The target is a DNA-binding MarR family transcriptional regulator from Amycolatopsis: MSSERAELVERILGGSRALSTETVMFHTAIAERSGLSAVESKVADYLARFGPQTPKALSQLSGLAPASITALIDRLVDKGIVARKPHPEDRRKVLIEIDGAMMASAAPMWDHLVRRVREACEGYSDVELETVLRFLADATAITHESTELITKNQGTPRDR

The starting design is a 78-residue minibinder: MSRAELIRKMKEYGFDDAAWMVEALEEVGASEEKIKKKINEFKPQAEEVLKQAEKDGSPEGKEDKEFVEYFLRYLESR

Predicted complex (target, then binder):
Amino acid sequence: MSSERAELVERILGGSRALSTETVMFHTAIAERSGLSAVESKVADYLARFGPQTPKALSQLSGLAPASITALIDRLVDKGIVARKPHPEDRRKVLIEIDGAMMASAAPMWDHLVRRVREACEGYSDVELETVLRFLADATAITHESTELITKNQGTPRDR
Amino acid sequence: MSRAELIRKMKEYGFDDAAWMVEALEEVGASEEKIKKKINEFKPQAEEVLKQAEKDGSPEGKEDKEFVEYFLRYLESR
């Protein structure tokens, strides 16, 4: 690897760490503005993306134990972020649904970021954008894999 | 009159999701007050099921009425 290439790779690593810091701070600010913990925000995001879910489905999707997801749902209901509703096809079943007004009130917090990223992309050619997409996909996969290695290597027995 | 009987009836009459949430609290040793509060949160849903059953008049409606009556007795007995 040439010295110039090595320097460029080092700058990419530094840039990736800087972006990671800002992303964490942004999501933390959103969660705090919404009165949510990180886990609460993750579950709310699942509901916004996938629609209403049963409590059991949320447990399976999130990997949270039944008591943990039950308590989390209670906190989200108390905060007015979700509601428990009867299933439309079987009113004995329970669906957890994100509040439509809450979704609408949270969306503007992303508007500035989305708009400015779109503006920034205007300064890139299509080939450059495809290269960025490829790097983002690679970085995402590498980070996920690295997280799994840390989690698996904690040495703490897992409960089922 | 016992919580175990209520949970069994909840499952029998199709209130599986509610039973699942109540059992989750039991498994982690939640206080009786917290468990009762959780059960009470399903009262409006049970009452709505009863309301529809009274309009319906079907055999399913009779079962729904029996369940809701049992549910309400449990809440009153503490």

The site on the target has two parts. A helical surface presents Pro55, Pro66, Ala67, Ile69, Thr70 and Ile73, bordered by acidic Asp74. Beside it, two strands and a loop, from Arg84 to Val94, carry several basic side chains. The binder lays its second helix mainly on the helical surface, while its third and fourth helices meet the basic region.

All structures and changes in binding described here come from computation, not experiment. Each variant makes one replacement in the parent, the best binder design so far, and is compared with it.

## Gln45 to Phe

In the binder's third helix, Gln45 rests on target Pro86 and hydrogen-bonds to the backbone of Arg91 and Lys93. Replacement with Phe is predicted to strengthen binding. The ring gives up those bonds and lies against target Arg84, Lys85, Pro86 and Val94, suggesting that covering their hydrocarbon surfaces is worth more than the polar links. This variant becomes the parent.

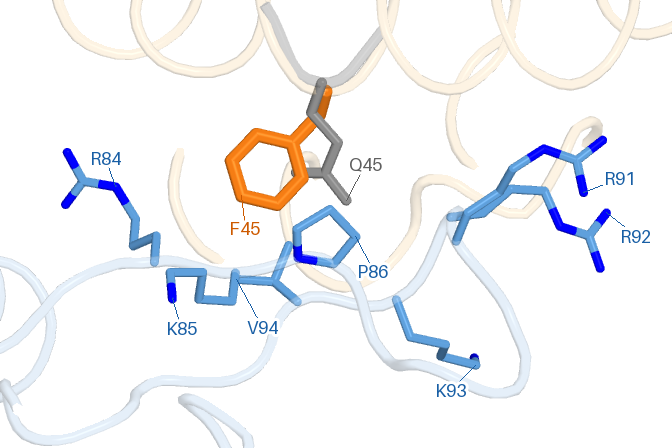
Gln45 (gray) to Phe (orange), with target residues in blue, including Arg84, Pro86, Arg91 and Val94. Only one of the repeated predictions is pictured each time, with dashes for its possible hydrogen bonds; only those that persist from model to model count as bonds in the text.

## Phe15 to Trp

Phe15, in a binder loop, leans on target Arg92. The Trp variant is expected to be a weaker binder, so Phe stays. Trp still meets Arg92, but the binder loses contacts with target Ala67, Arg91 and Val94 while gaining others with Pro86. The larger ring may shift how the binder sits.

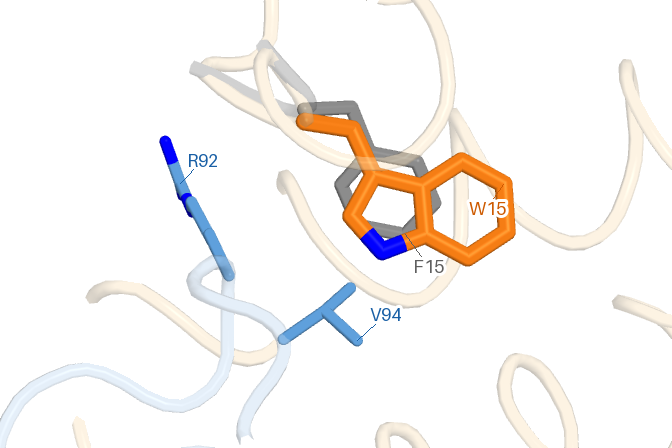
Phe15 to Trp, with target Arg92 and Val94.

## Glu41 to Ser

Glu41, in the binder's third helix, forms a salt bridge with target Arg84 but lies near the like charge of Asp74. Ser is predicted to improve binding and is carried forward. It hydrogen-bonds to Arg84, and relief of repulsion is a plausible reason for the gain. Packing also shifts, with new contacts at target Thr70 and Ile73 and losses at Ala67 and Val94.

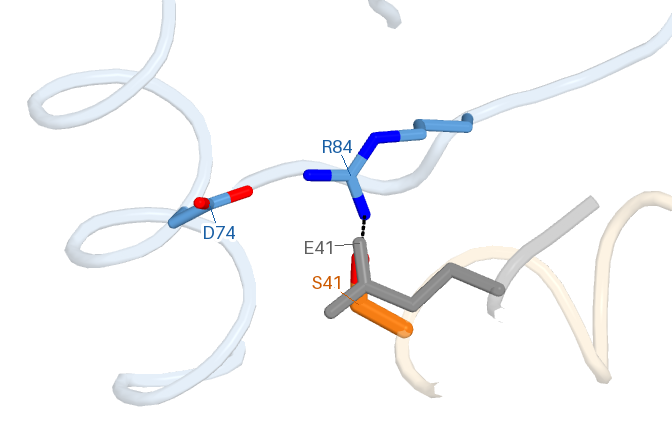
Glu41 to Ser, with target Asp74 and Arg84.

## Trp20 to Phe

From the binder's second helix, Trp20 spans target Pro55, Lys56, Ser59, Pro66 and Ile69. The change to Phe is predicted to impair binding, and the parent keeps Trp. The smaller ring no longer reaches Ser59 or Ile69, and probably leaves this patch underfilled.

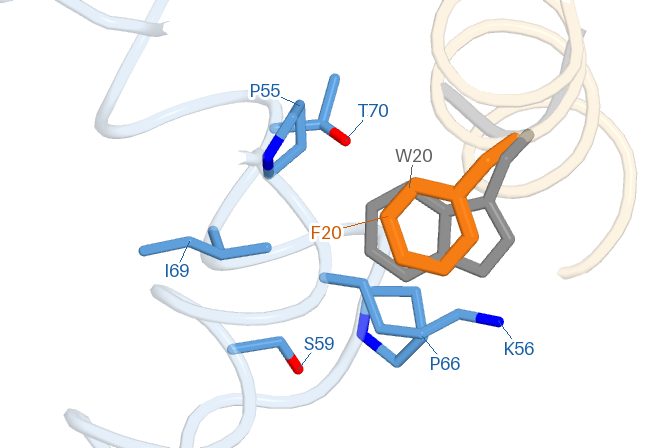
Trp20 to Phe, with target Pro55, Lys56, Ser59, Pro66, Ile69 and Thr70.

## Ala24 to Trp

One turn along the same helix, binder Ala24 sits against target Pro66. With Trp here, the variant is expected to be a far weaker binder and is set aside. Its placement on the target cannot be modelled reliably, so its contacts are unknown. A likely explanation is that an indole cannot fit where a methyl group lay.

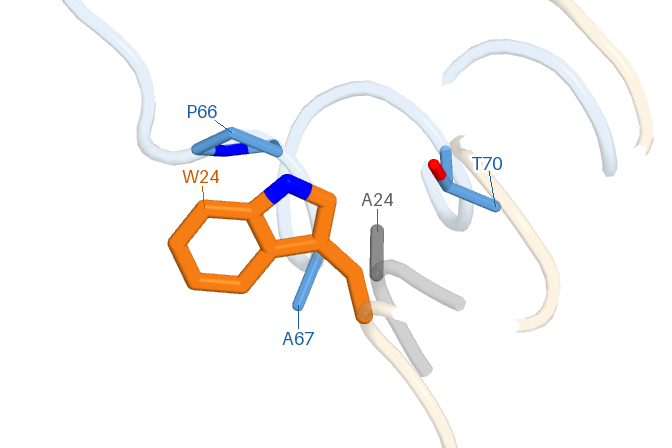
Ala24 to Trp, with target Pro66, Ala67 and Thr70.

## Asp64 to His

Asp64, in the binder's fourth helix, makes salt bridges to target Arg91 and Arg92. His leaves predicted binding about the same, and Asp stays. The ring touches both arginines and hydrogen-bonds to Arg91. This may offset the lost salt bridges, which include one from binder Glu63 to Arg92.

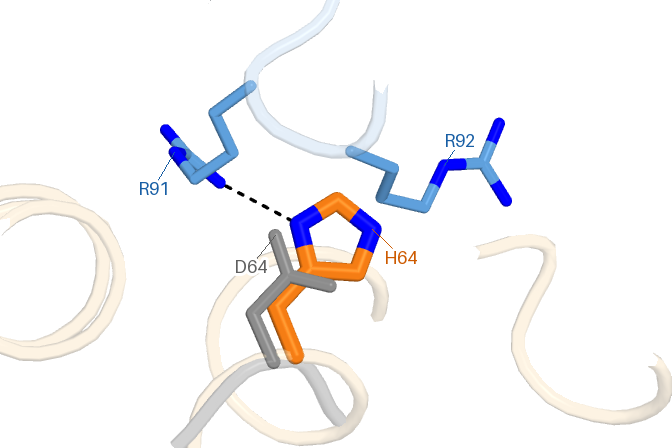
Asp64 to His, with target Arg91 and Arg92.

## Val49 to Ala

Val49, in the binder's third helix, contacts target Pro86 and Arg91. Replacing it with Ala is predicted to weaken binding greatly, so Val is retained. Ala makes no consistent contact with the target, and binder Lys38 and Glu48 lose packing too. The branched side chain appears to help seat the whole helix.

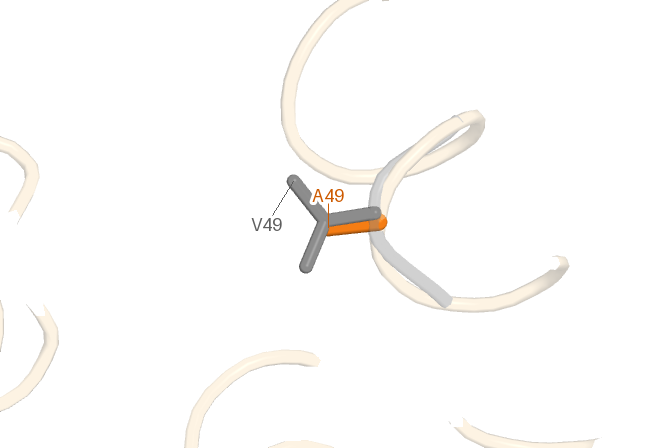
Val49 to Ala, with the parent laid onto the variant's pose and no target residue near enough to draw.

## Lys38 to His

Binder Lys38, also in the third helix, touches target Thr70 and forms a salt bridge with Asp74, close to the positive charge of Arg84. The His variant is expected to be a stronger binder and becomes the parent. His lies against Asp74 and hydrogen-bonds to it, while binder Ala24 regains contact with target Ala67. A largely neutral imidazole probably satisfies the acid without repelling Arg84.

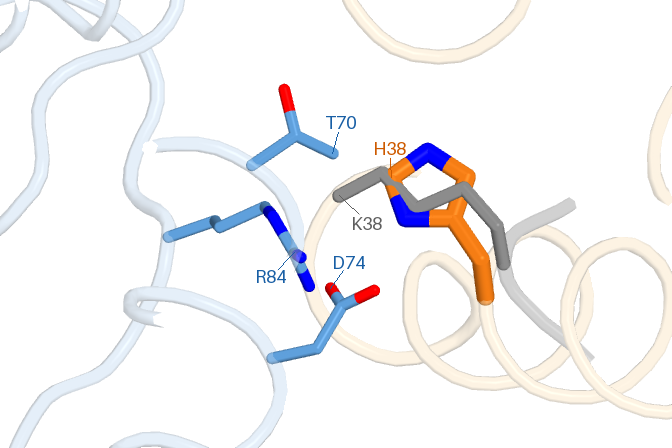
Lys38 to His, with target Thr70, Asp74 and Arg84.

## Glu48 to Phe

Glu48, in the binder's third helix, lies against target Pro86. Phe is predicted to make little difference to binding and is not kept. The ring reaches target Lys85 as well as Pro86, but the added contact apparently brings no net benefit.

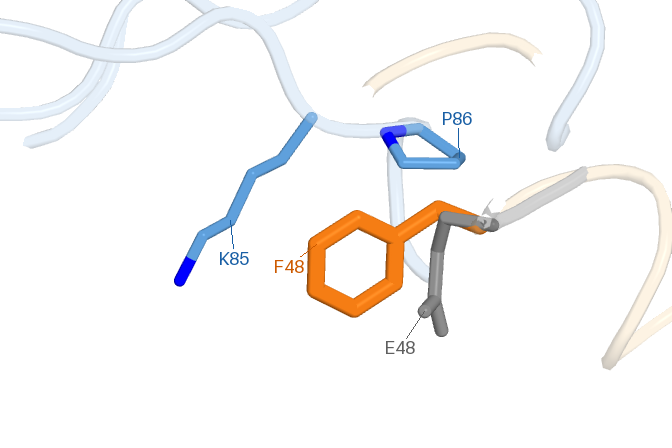
Glu48 to Phe, with target Lys85 and Pro86.

## Glu60 to Leu

In the binder's fourth helix, Glu60 pairs with target Arg92 while sitting near acidic Asp90. Predicted binding holds steady with Leu, and the parent stands. Leu still rests on Arg92, so losing an attraction and a repulsion together may leave the balance even.

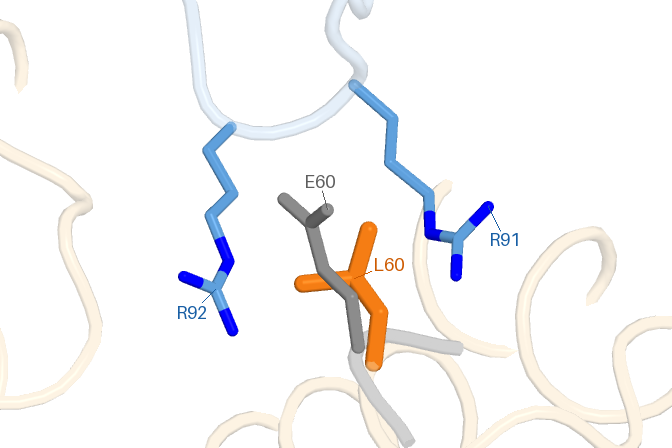
Glu60 to Leu, with target Arg91 and Arg92.

## Gly14 to Pro

Gly14, in a binder loop, only grazes target Arg92. The Pro variant is expected to bind about as well as the parent, which keeps Gly. Pro makes fuller contact with Arg92, though seemingly too little to matter.

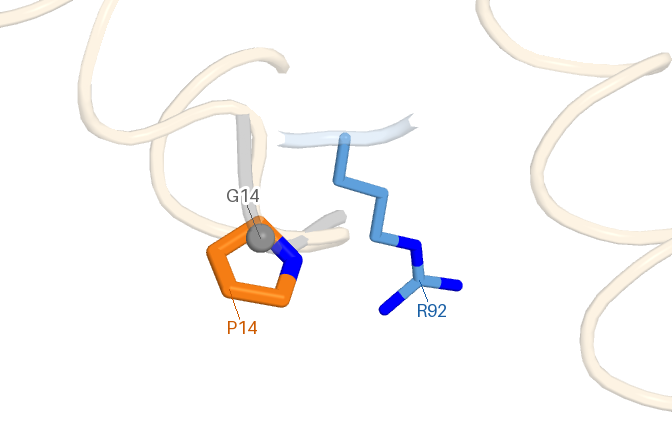
Gly14 to Pro, with target Arg92.

## Tyr13 to Met

Tyr13, in the binder's first helix, hydrogen-bonds through its backbone to target Arg92. No appreciable change in binding is predicted for Met, and Tyr remains. The bond persists, presumably because it does not depend on the side chain.

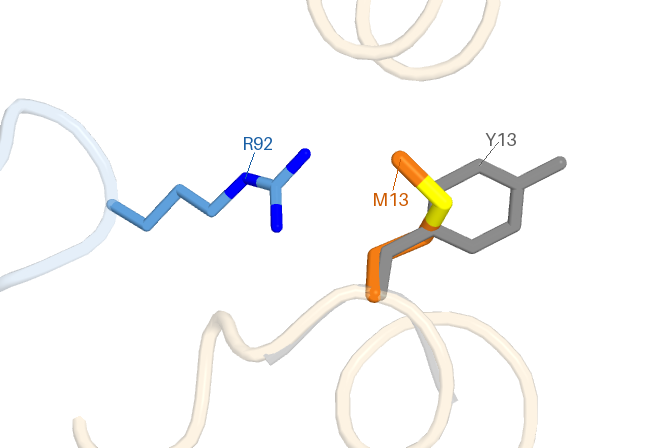
Tyr13 to Met, with target Arg92.

## Lys34 to Glu

Lys34, in the binder's third helix, lies just within reach of target Ala71. Reversing its charge with Glu is predicted to leave binding much as it was, so Lys stays. Glu is equally marginal to Ala71, suggesting that this position contributes little.

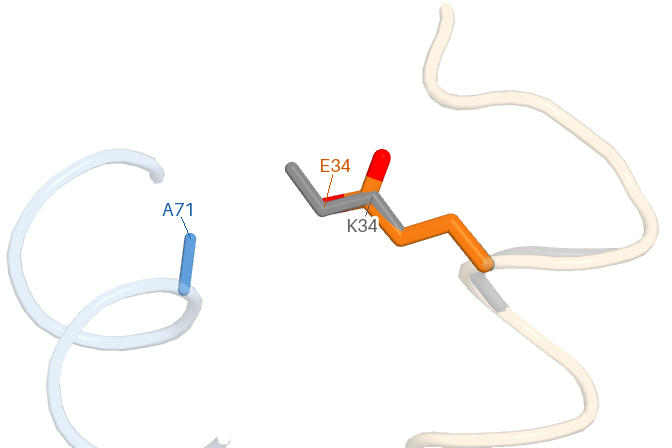
Lys34 to Glu, with target Ala71.

## Met21 to Leu

Met21, in the binder's second helix, nestles against target Pro55, Thr70 and Ile73. The Leu variant is expected to be a comparable binder and is not adopted. Leu keeps Pro55 and Thr70 but misses Ile73, a contact that appears dispensable.

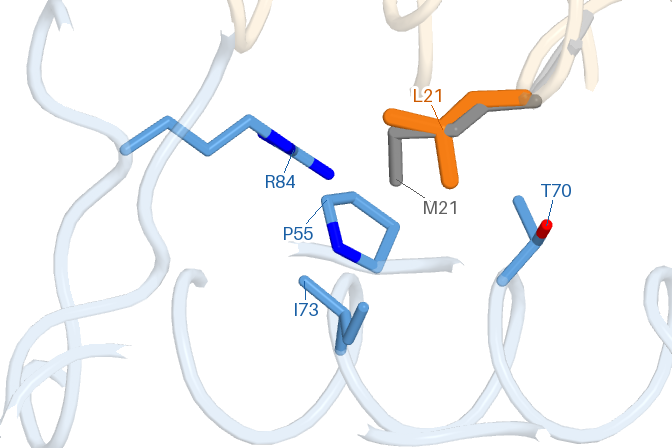
Met21 to Leu, with target Pro55, Thr70, Ile73 and Arg84.

## Asp17 to Thr

Early in the binder's second helix, Asp17 touches target Val94 and hydrogen-bonds to its backbone. Thr is predicted neither to improve nor to impair binding, and Asp stays. Thr loses the bond but contacts both Pro55 and Val94 of the target, so the bond seems not to be essential.

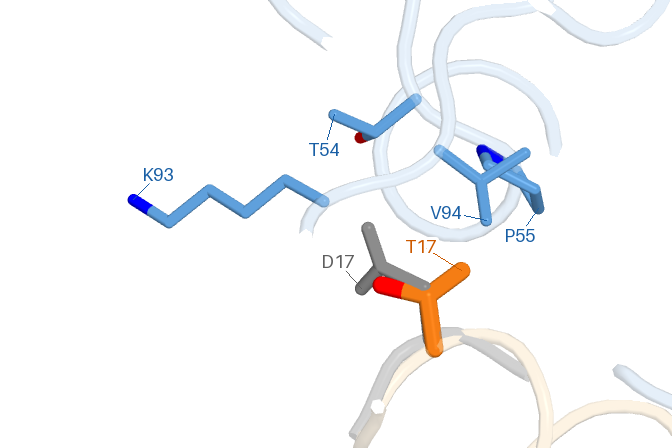
Asp17 to Thr, with target Thr54, Pro55, Lys93 and Val94.

## Val28 to Ile

At the other end of that helix, binder Val28 meets target Ala67. With Ile, predicted binding is essentially unchanged, and Val is retained. Ile also touches only Ala67, so its extra carbon apparently finds nothing useful to cover.

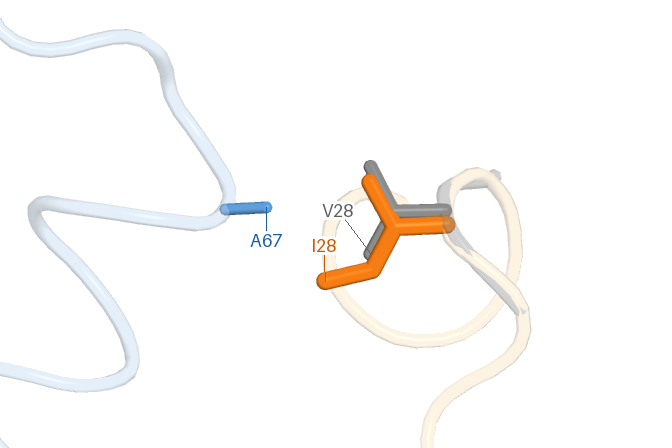
Val28 to Ile, with target Ala67.

## Asp56 to Gln

Asp56, in a binder loop, lies against target Arg91 and forms a salt bridge with it. The Gln variant is expected to match the parent, which remains in place. Gln hydrogen-bonds to Arg91, perhaps an adequate substitute for the ion pair.

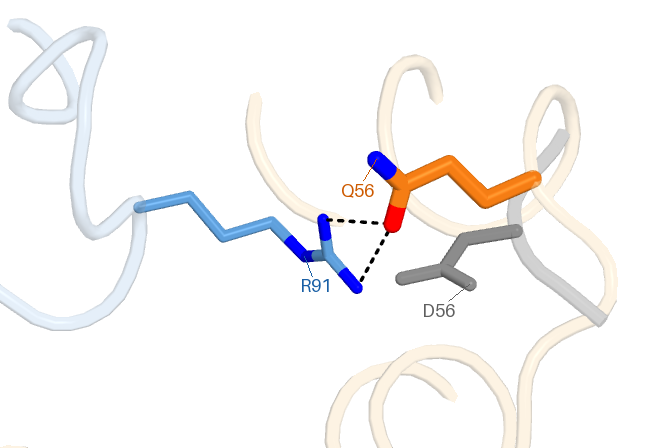
Asp56 to Gln, with target Arg91.

## Asp17 to Ser

Binder Asp17, with its contact and hydrogen bond to target Val94, is here replaced by Ser. Binding is predicted to stay about level, and the replacement is not kept. Ser touches Val94 without bonding to it. As with Thr, the bond appears to offer little net advantage.

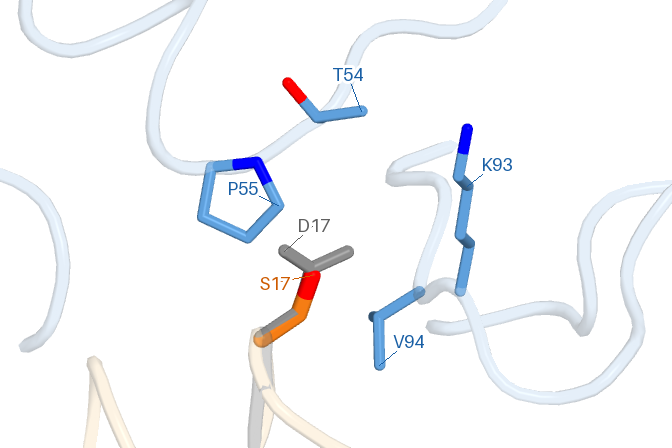
Asp17 to Ser, with target Thr54, Pro55, Lys93 and Val94.

## The final design and the site's preferences

The best design combines Gln45 to Phe, Glu41 to Ser and Lys38 to His, all in the third helix. It is expected to be a far stronger binder than the start, and its interface is modelled with confidence.

Its sequence is: MSRAELIRKMKEYGFDDAAWMVEALEEVGASEEKIKKHINSFKPFAEEVLKQAEKDGSPEGKEDKEFVEYFLRYLESR

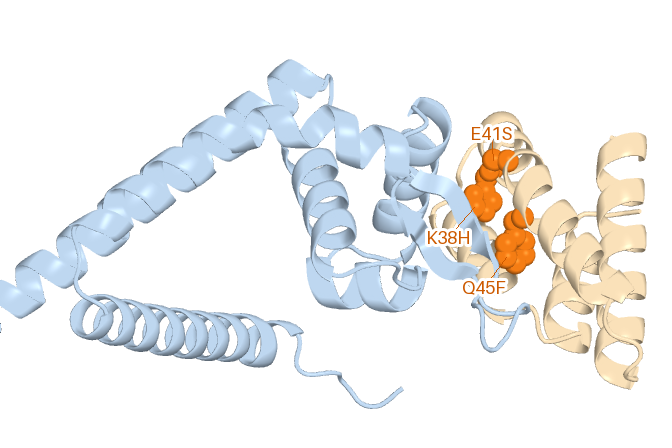
The final complex, with the target pale blue, the binder pale orange and the side chains that differ from the start as orange spheres.

The predictions favor a binder with two nonpolar anchors. On the target's helical surface, binder position 20 prefers the broad ring of Trp, accompanied by Met or Leu at 21 and a small residue at 24. Around target Pro86, the preference is for Phe at binder position 45 and the bulk of Val at 49.

Between the anchors, target Asp74 and Arg84 present opposite charges, so a charged side chain drawn to one risks repelling the other. Neutral hydrogen-bonding residues, His at binder position 38 and Ser at 41, are favored here. Toward target Arg91 and Arg92 there is more freedom, since the binder's acids at 56, 60 and 64 can each give way singly to a neutral residue that keeps contact. Binder positions 13, 14, 17, 28, 34 and 48 also tolerate the replacements tried. The predictions argue most strongly against Trp at 24 and trimming Val49 to Ala, and also against shrinking Trp20 or enlarging Phe15.